# Minibinder design against a rosid methyltransferase domain-containing protein

The target is a methyltransferase domain-containing protein from rosids, possibly a single domain of it.

Target sequence: MKYEEEEEEDLRVPQHRKISVLIGKARIESKHEVLDIGCGWGTFAIEVVKQTGCKYTGITLSKEQLNFAELKVKDAGLQDRIRFLLCDYRELPDTIKYDRIISWQLLGDY

Starting minibinder: QRLYSELPENGSGLGYYLVVNFDGRELRYPFPVSENADDDEVRRAATKYALRNFEAIIRQVKELVPEDEEFIVVVEVRPRRPASQ

This is the structural model for those sequences.
């Protein structure tokens, strides 16, 4: 008896191409500190830091995303450059500074 | 001192813009910062302005992008310059 598995295709443009274009257009450099509002599952942070060497802070309101992203960063050996916070951007202290703030706005997103 | 290319120039006297880049376009917002601010103070002031106004900025960007498209917003600080003409 033969079983077939159905694959779910990702119809989005591959994220690595979007990330490389973003890095070039935003001129993200190794000396920069970057804030990512709505950091998702952490893949974007890892790829940006691998390509640029910048310092990166990702924030999310999802504990599930935070836990996954932290594990992924640990597995990549990038804990000294990437951190994630379970945080609403409106609650960040007035004393912080960033060179770039990025946010990925998806369809119908508010 | 530091190399000019590593830090925003603060010698023009014209202040700074918060620049919001999206989809090959940009919006520019002047923001308050001391004339004597060093680079760290400029970055802090820009960050504070961006975060306090983030929802309004995203709303303005969404008015310029079709509703059913995804987009990436990049915010940076840029020194103001005299008109380039």
């Amino acid at each position: 008896m033969k079983y077939e598995e159905e694959e779910e295709e990702d119809l989005r443009v591959p994220q690595h191409r979007k990330i490389s274009v973003l890095i070039g257009k935003a001129r993200i450099e190794s000396k920069h500190e970057v804030l990512d509002i709505g950091c998702g599952w952490g893949t974007f942070a890892i790829e940006v830091v691998k390509q640029t060497g910048c310092k990166y802070t990702g924030i999310t309101l999802s504990k599930e995303q935070l836990n996954f992203a932290e594990l992924k960063v640990k597995d990549a050996g990038l804990q000294d450059r990437i951190r994630f916070l379970l945080c609403d951007y409106r609650e960040l202290p007035d004393t912080i500074k960033y060179d770039r703030i990025i946010s990925w706005q998806l369809l119908g997103d508010y | 001192q530091r190399l000019y290319s590593e830090l925003p120039e603060n010698g023009s006297g014209l202040g700074y813009y918060l620049v919001v880049n999206f989809d090959g376009r940009e919006l520019r917002y002047p923001f308050p910062v001391s004339e004597n601010a060093d680079d760290d103070e400029v970055r802090r002031a820009a960050t504070k302005y961006a975060l306090r106004n983030f929802e309004a900025i995203i709303r303005q960007v969404k008015e310029l992008v079709p509703e059913d498209e995804e987009f990436i917003v990049v915010v940076e600080v840029r020194p103001r310059r005299p008109a380039s003409q």

All structures and binding outcomes described here are computer predictions rather than measurements.

## The helix end and strand 3

The mutation E70→H is computed to be neutral. In a binder loop just before strand 3, E70 forms a salt bridge with target K18 and rests against target W104 and L106. Histidine keeps the L106 contact, gives up the other two, and makes a backbone hydrogen bond with target Q105. The salt bridge appears replaceable, and the starting design remains the baseline.

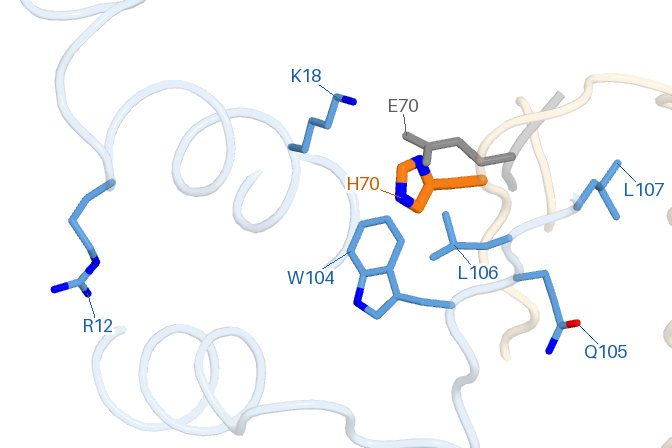
E70→H near target K18, W104, Q105 and L106, with the old side chain in gray, the new one in orange and target residues in blue. In every panel, a dashed line is a polar contact in that particular model; only those that persist from model to model count as bonds in the text.

K62→L, in the binder's helix 1, also leaves predicted binding about the same. Lysine donates a hydrogen bond to the backbone of target D109, whereas leucine only grazes target Q105. That bond seems to contribute little, and the mutation is not kept.

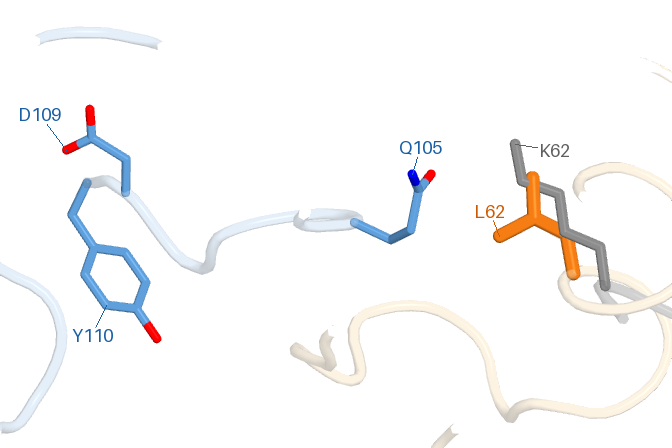
K62→L with target Q105, D109 and Y110.

V75→I is computed to be favorable and becomes the baseline. Both residues sit in binder strand 3, pair their backbone with target I101 and lie against its side chain. The contacts are unchanged, but isoleucine adds a carbon while keeping the branched shape that suits a strand, so it plausibly fills this hydrophobic spot better.

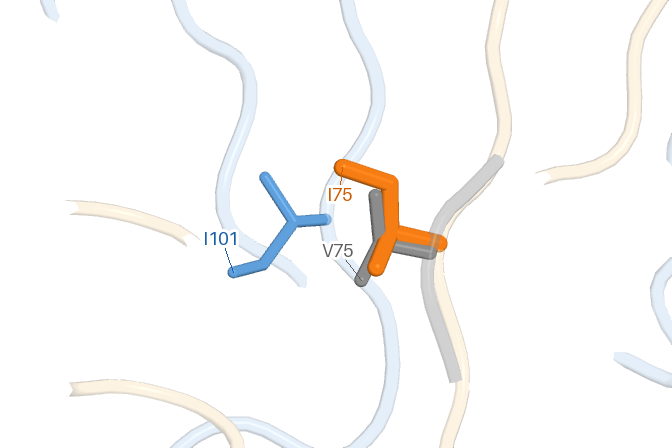
V75→I beside target I101.

## The helix face and the paired strand

A variant combining R44→E, R52→I, E67→K and V73→I comes out neutral in the prediction. On the binder helix, E44 retains arginine's contact with target T95 and adds one with K97, while I52 loses the salt bridge to target D94. Loop residue K67 drifts from target L107, and I73 meets target S103 just as valine does. Gains and losses may cancel, or each may be small. The baseline stays.

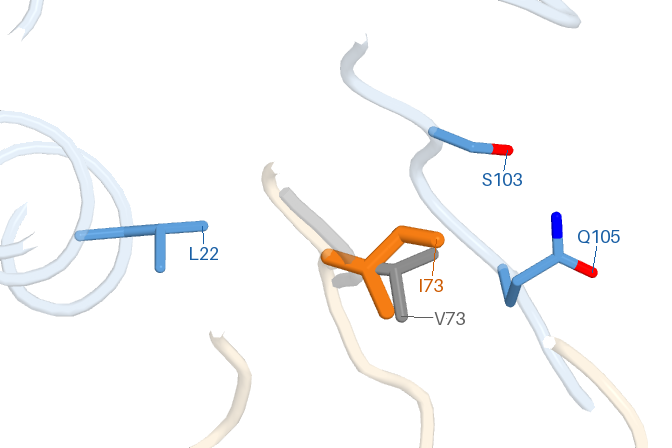
V73→I with target L22, S103 and Q105.

Together, F54→D, E70→A, I72→L and V74→A are computed to be strongly unfavorable. The binder no longer has a reliable placement, so only the old contacts can be read. Binder F54 lies against target I37, Y89 and S103, and E70 against W104 and L106. Along the strand, I72 meets target L22 and W104, and V74 meets L22, A26 and I102. Putting a charge at 54 and trimming 74 probably undermines hydrophobic packing, though no single mutation can be blamed.

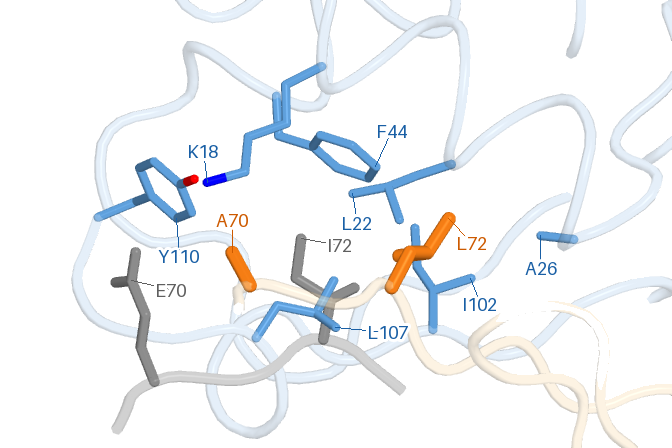
I72→L and E70→A among target K18, L22, A26, F44 and I102.

The set D40→Y, F54→Q, I58→L and E76→Q is likewise computed to be highly unfavorable, with no dependable bound arrangement. In the baseline, binder D40 touches target K97, I58 touches Q105, and E76 forms a salt bridge with R100. The variant removes two acids near basic target residues and makes position 54 polar. Loss of the F54 ring, shared with the previous variant, is a likely but unproven cause.

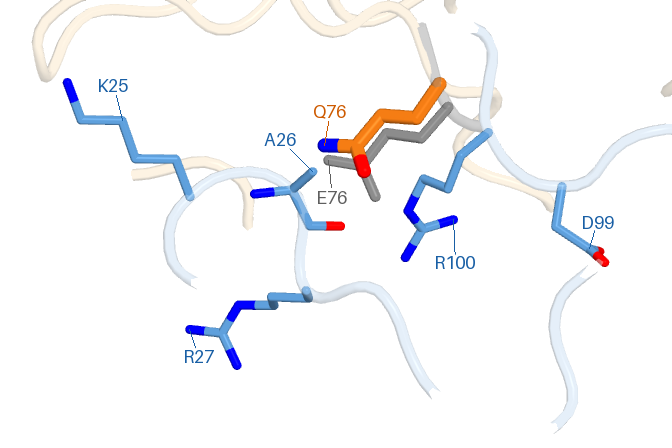
E76→Q near target R27, D99 and R100.

With G24→Y, R44→T, E67→D and F71→S, the computed effect is unfavorable. Binder loop positions 24 and 67 still only brush the target, and T44 keeps the contact with target T95. In strand 3, S71 preserves the backbone hydrogen bond to target Q105 but lacks the ring that covers it. Binder E70 also loses a hydrogen bond to target W104. The missing ring is the most visible explanation, although it is not tested alone.

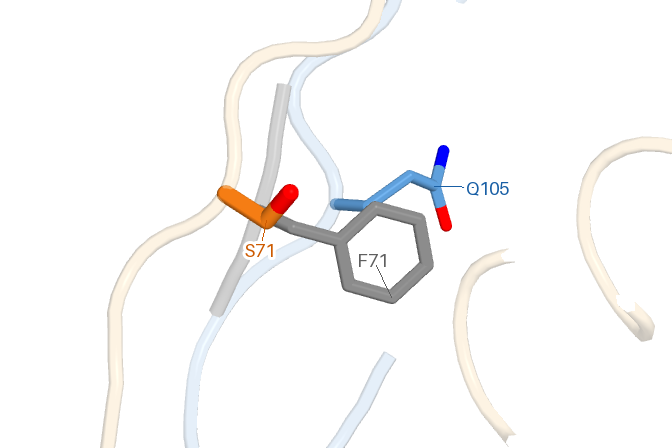
F71→S beside target Q105.

The helix mutations R43→A, R44→F, R52→V and I58→S are also computed to be unfavorable. Binder A43 cannot form the salt bridge to target D99, and V52 drops the one to D94, which binder K48 picks up. The new phenylalanine at 44 spreads over target T95, I96 and K97, while S58 shifts from target Q105 to L106. Added aromatic contact apparently fails to offset the other changes, and the baseline still carries only V75→I.

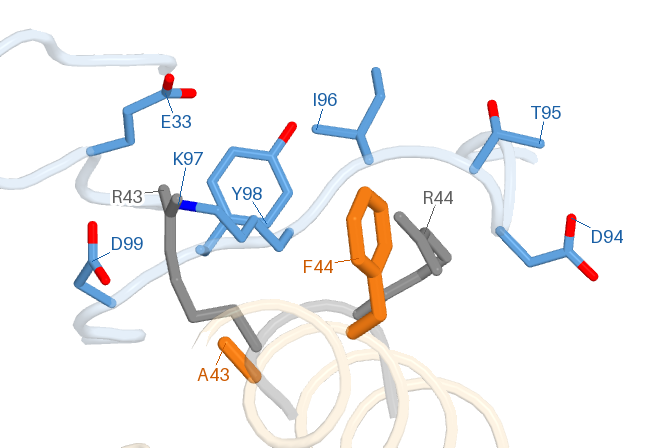
R44→F and R43→A with target E33 and the stretch from D94 to D99.

## The flanks and the hydrophobic center

N21→W, K62→R and V77→A are together computed to be favorable, and all three enter the baseline. In binder strand 1, N21 makes no lasting contact, but tryptophan reaches target K25, whose long aliphatic stem can suit a ring. The light touch at binder position 62 moves from target Q105 to L107, and position 77 stays off the target. The K25 contact is the clearest gain, but the credit belongs to the set.

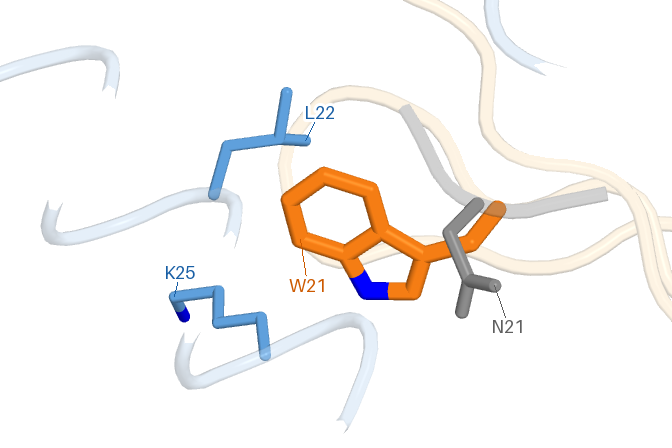
N21→W near target L22 and K25.

For A50→N, F54→Y, V74→I and E76→D, the prediction is strongly unfavorable. Binder Y54 keeps the phenylalanine's contacts and adds hydrogen bonds to target S103 and Q105. N50 presses against target I101, I74 loses target I102, and D76 forms salt bridges with both target R27 and R100. These mostly richer contacts do not explain the drop. One possibility is that the polar groups at 50 and 54 shed water at a cost their new interactions cannot repay.

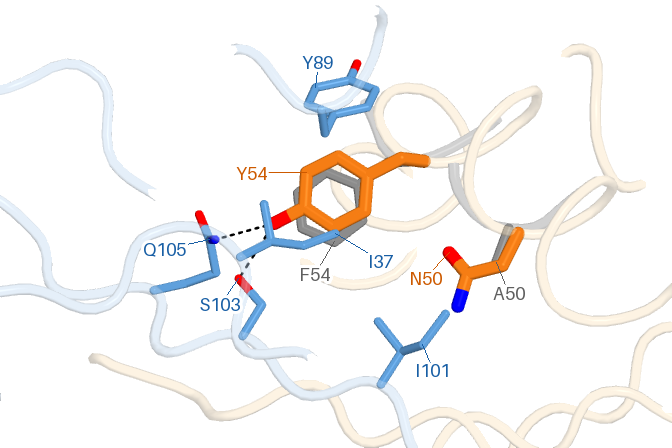
F54→Y and A50→N with target I37, Y89, I101, S103 and Q105.

E69→M makes no appreciable computed difference and is not kept. This binder loop position skims target L107 as glutamate and Q105 as methionine. Some contacts shift elsewhere, but the side chain itself seems too peripheral for added hydrophobicity to help.

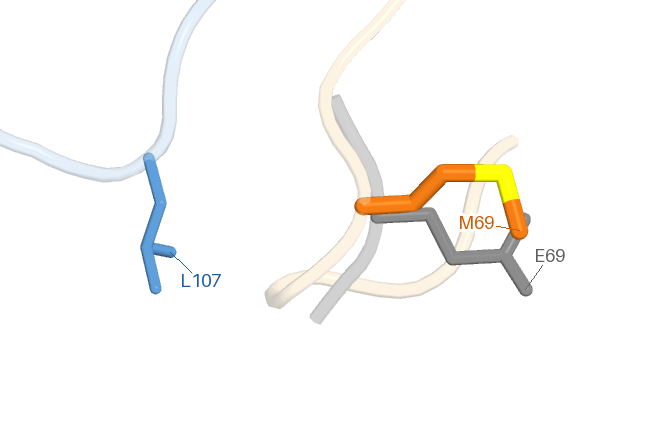
E69→M near target L107.

I75→N is computed to be very unfavorable. Binder N75 keeps the backbone pairing with target I101, still touches it, and even adds a hydrogen bond to its backbone. Because this mutation stands alone, the penalty traces to position 75. Given the gain from valine to isoleucine, the site appears to need nonpolar bulk, for which an extra hydrogen bond is no substitute.

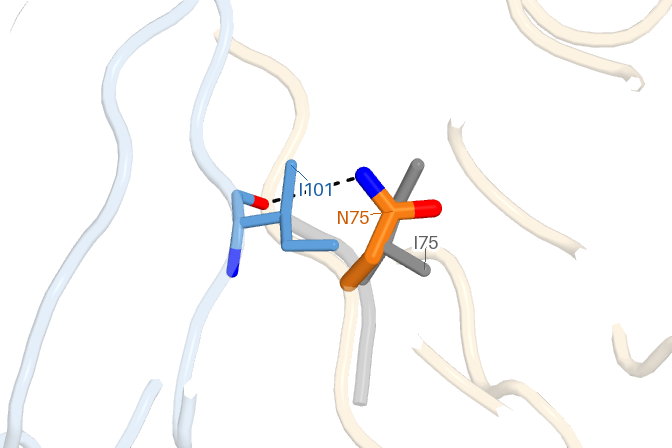
I75→N beside target I101.

Combining I58→N, E69→Y, E70→F and I72→F gives a large unfavorable change in computed binding. Binder N58 still touches target Q105, and Y69 remains marginal. F70 lies against target P14, W104 and L106, and F72 adds target F44 and I102 to the isoleucine's partners, while binder V74 loses I102. The broader contact does not account for the result. The rings may crowd the strand, or asparagine may suit position 58 poorly.

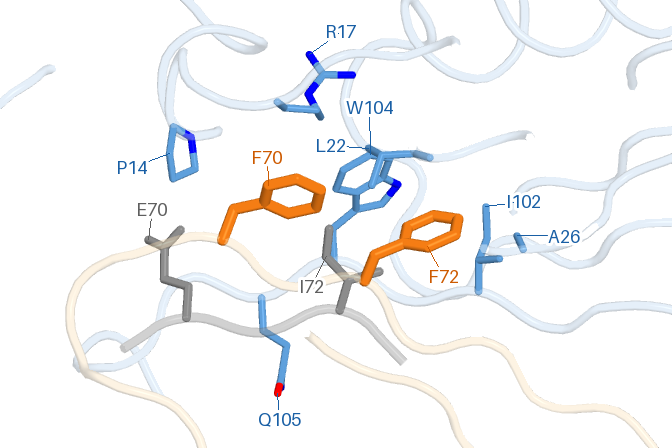
E70→F and I72→F among target P14, L22, I102 and W104.

## The charged rim and neighboring packing sites

R43→K is neutral by computation, so the baseline keeps arginine. Either residue on the binder helix touches target K97 and forms a salt bridge with target D99. Lysine eases the close approach of like charges at K97 without evident benefit, suggesting that either base serves.

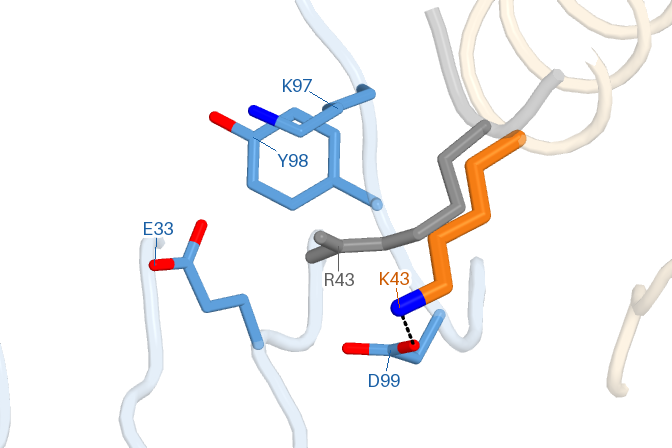
R43→K with target E33, K97, Y98 and D99.

The variant with W21→R, R44→Q, I72→L and S84→L is computed to be favorable and becomes the baseline. Binder R21 trades tryptophan's packing for hydrogen bonds to the backbone of target K25 and A26, despite the nearby positive charges of target R27 and R100. Q44 removes a positive charge beside target K97 and hydrogen bonds to the backbone of D94. Binder L72 stays on target W104 and exchanges L22 for F44, while L84 makes no stable contact. The new bonds and reduced repulsion at 44 may both help, but their shares are unknown.

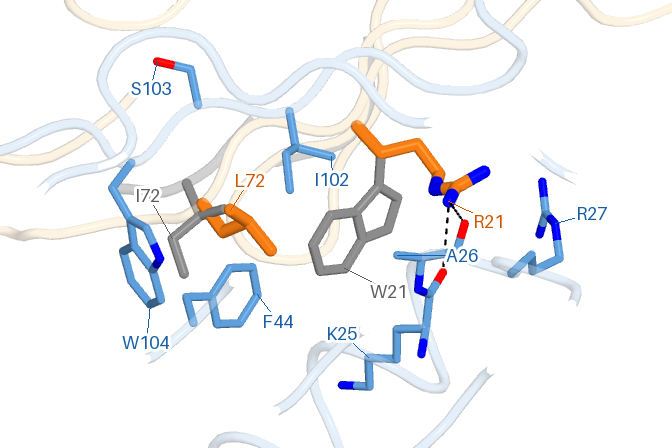
I72→L and W21→R with target K25, A26, R27, F44 and W104.

R43→N, L51→I, F71→H and I75→Q are jointly computed to be strongly unfavorable. Binder N43 replaces salt bridges to target E33 and D99 with a hydrogen bond to D99. I51 keeps target L92 but swaps I96 for Y89, and H71 retains the contacts with target Q105. Q75 holds the backbone pairing with target I101 but loses the side-chain packing. This echoes the cost of asparagine at 75, though the other mutations may contribute.

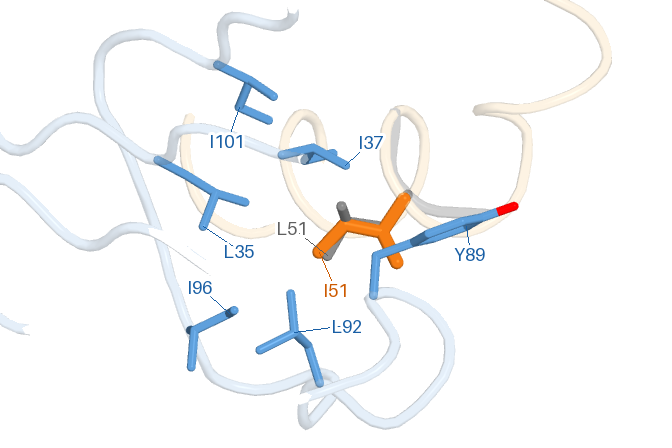
L51→I among target L35, I37, Y89, L92, I96 and I101.

## The resulting complex

The best design carries N21→R, R44→Q, K62→R, I72→L, V75→I, V77→A and S84→L. Its predicted binding is far better than that of the starting design, and its interface is modelled with confidence.

Final sequence: QRLYSELPENGSGLGYYLVVRFDGRELRYPFPVSENADDDEVRQAATKYALRNFEAIIRQVRELVPEDEEFLVVIEARPRRPALQ

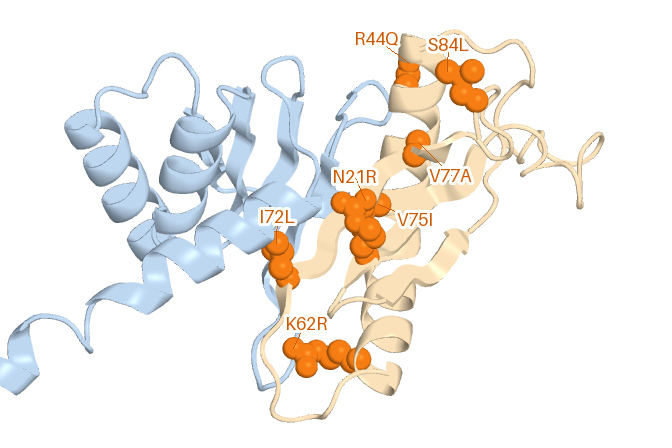
The whole final complex, with the target in pale blue, the binder in pale orange and side chains that differ from the start as orange spheres.

## What this target wants from a binder

The predictions favor a binder strand whose positions 71, 73 and 75 pair by backbone with target Q105, S103 and I101. The firmest side-chain preference is at binder position 75, where isoleucine outperforms valine and asparagine is very costly. The best design also has an aromatic ring at 71 and moderate aliphatic residues at 72 and 74, facing target F44, W104, A26 and I102.

On the binder helix, the predictions favor keeping F54 against target I37 and Y89, with nonpolar L51 and I58 nearby. Every variant replacing F54 fares far worse, although each also carries other mutations.

At the rim, the favored pattern is arginine or lysine at binder 43 for target D99 and glutamate at 76 for target R100. Residues that hydrogen bond to the target backbone, such as R21 and Q44, accompany a predicted gain. Binder positions 62, 69 and 70 each tolerate a single substitution.

The main things to avoid are polar groups at binder positions 75 and 54, even when they add hydrogen bonds, and, less certainly, several large rings crowded into positions 69 to 72.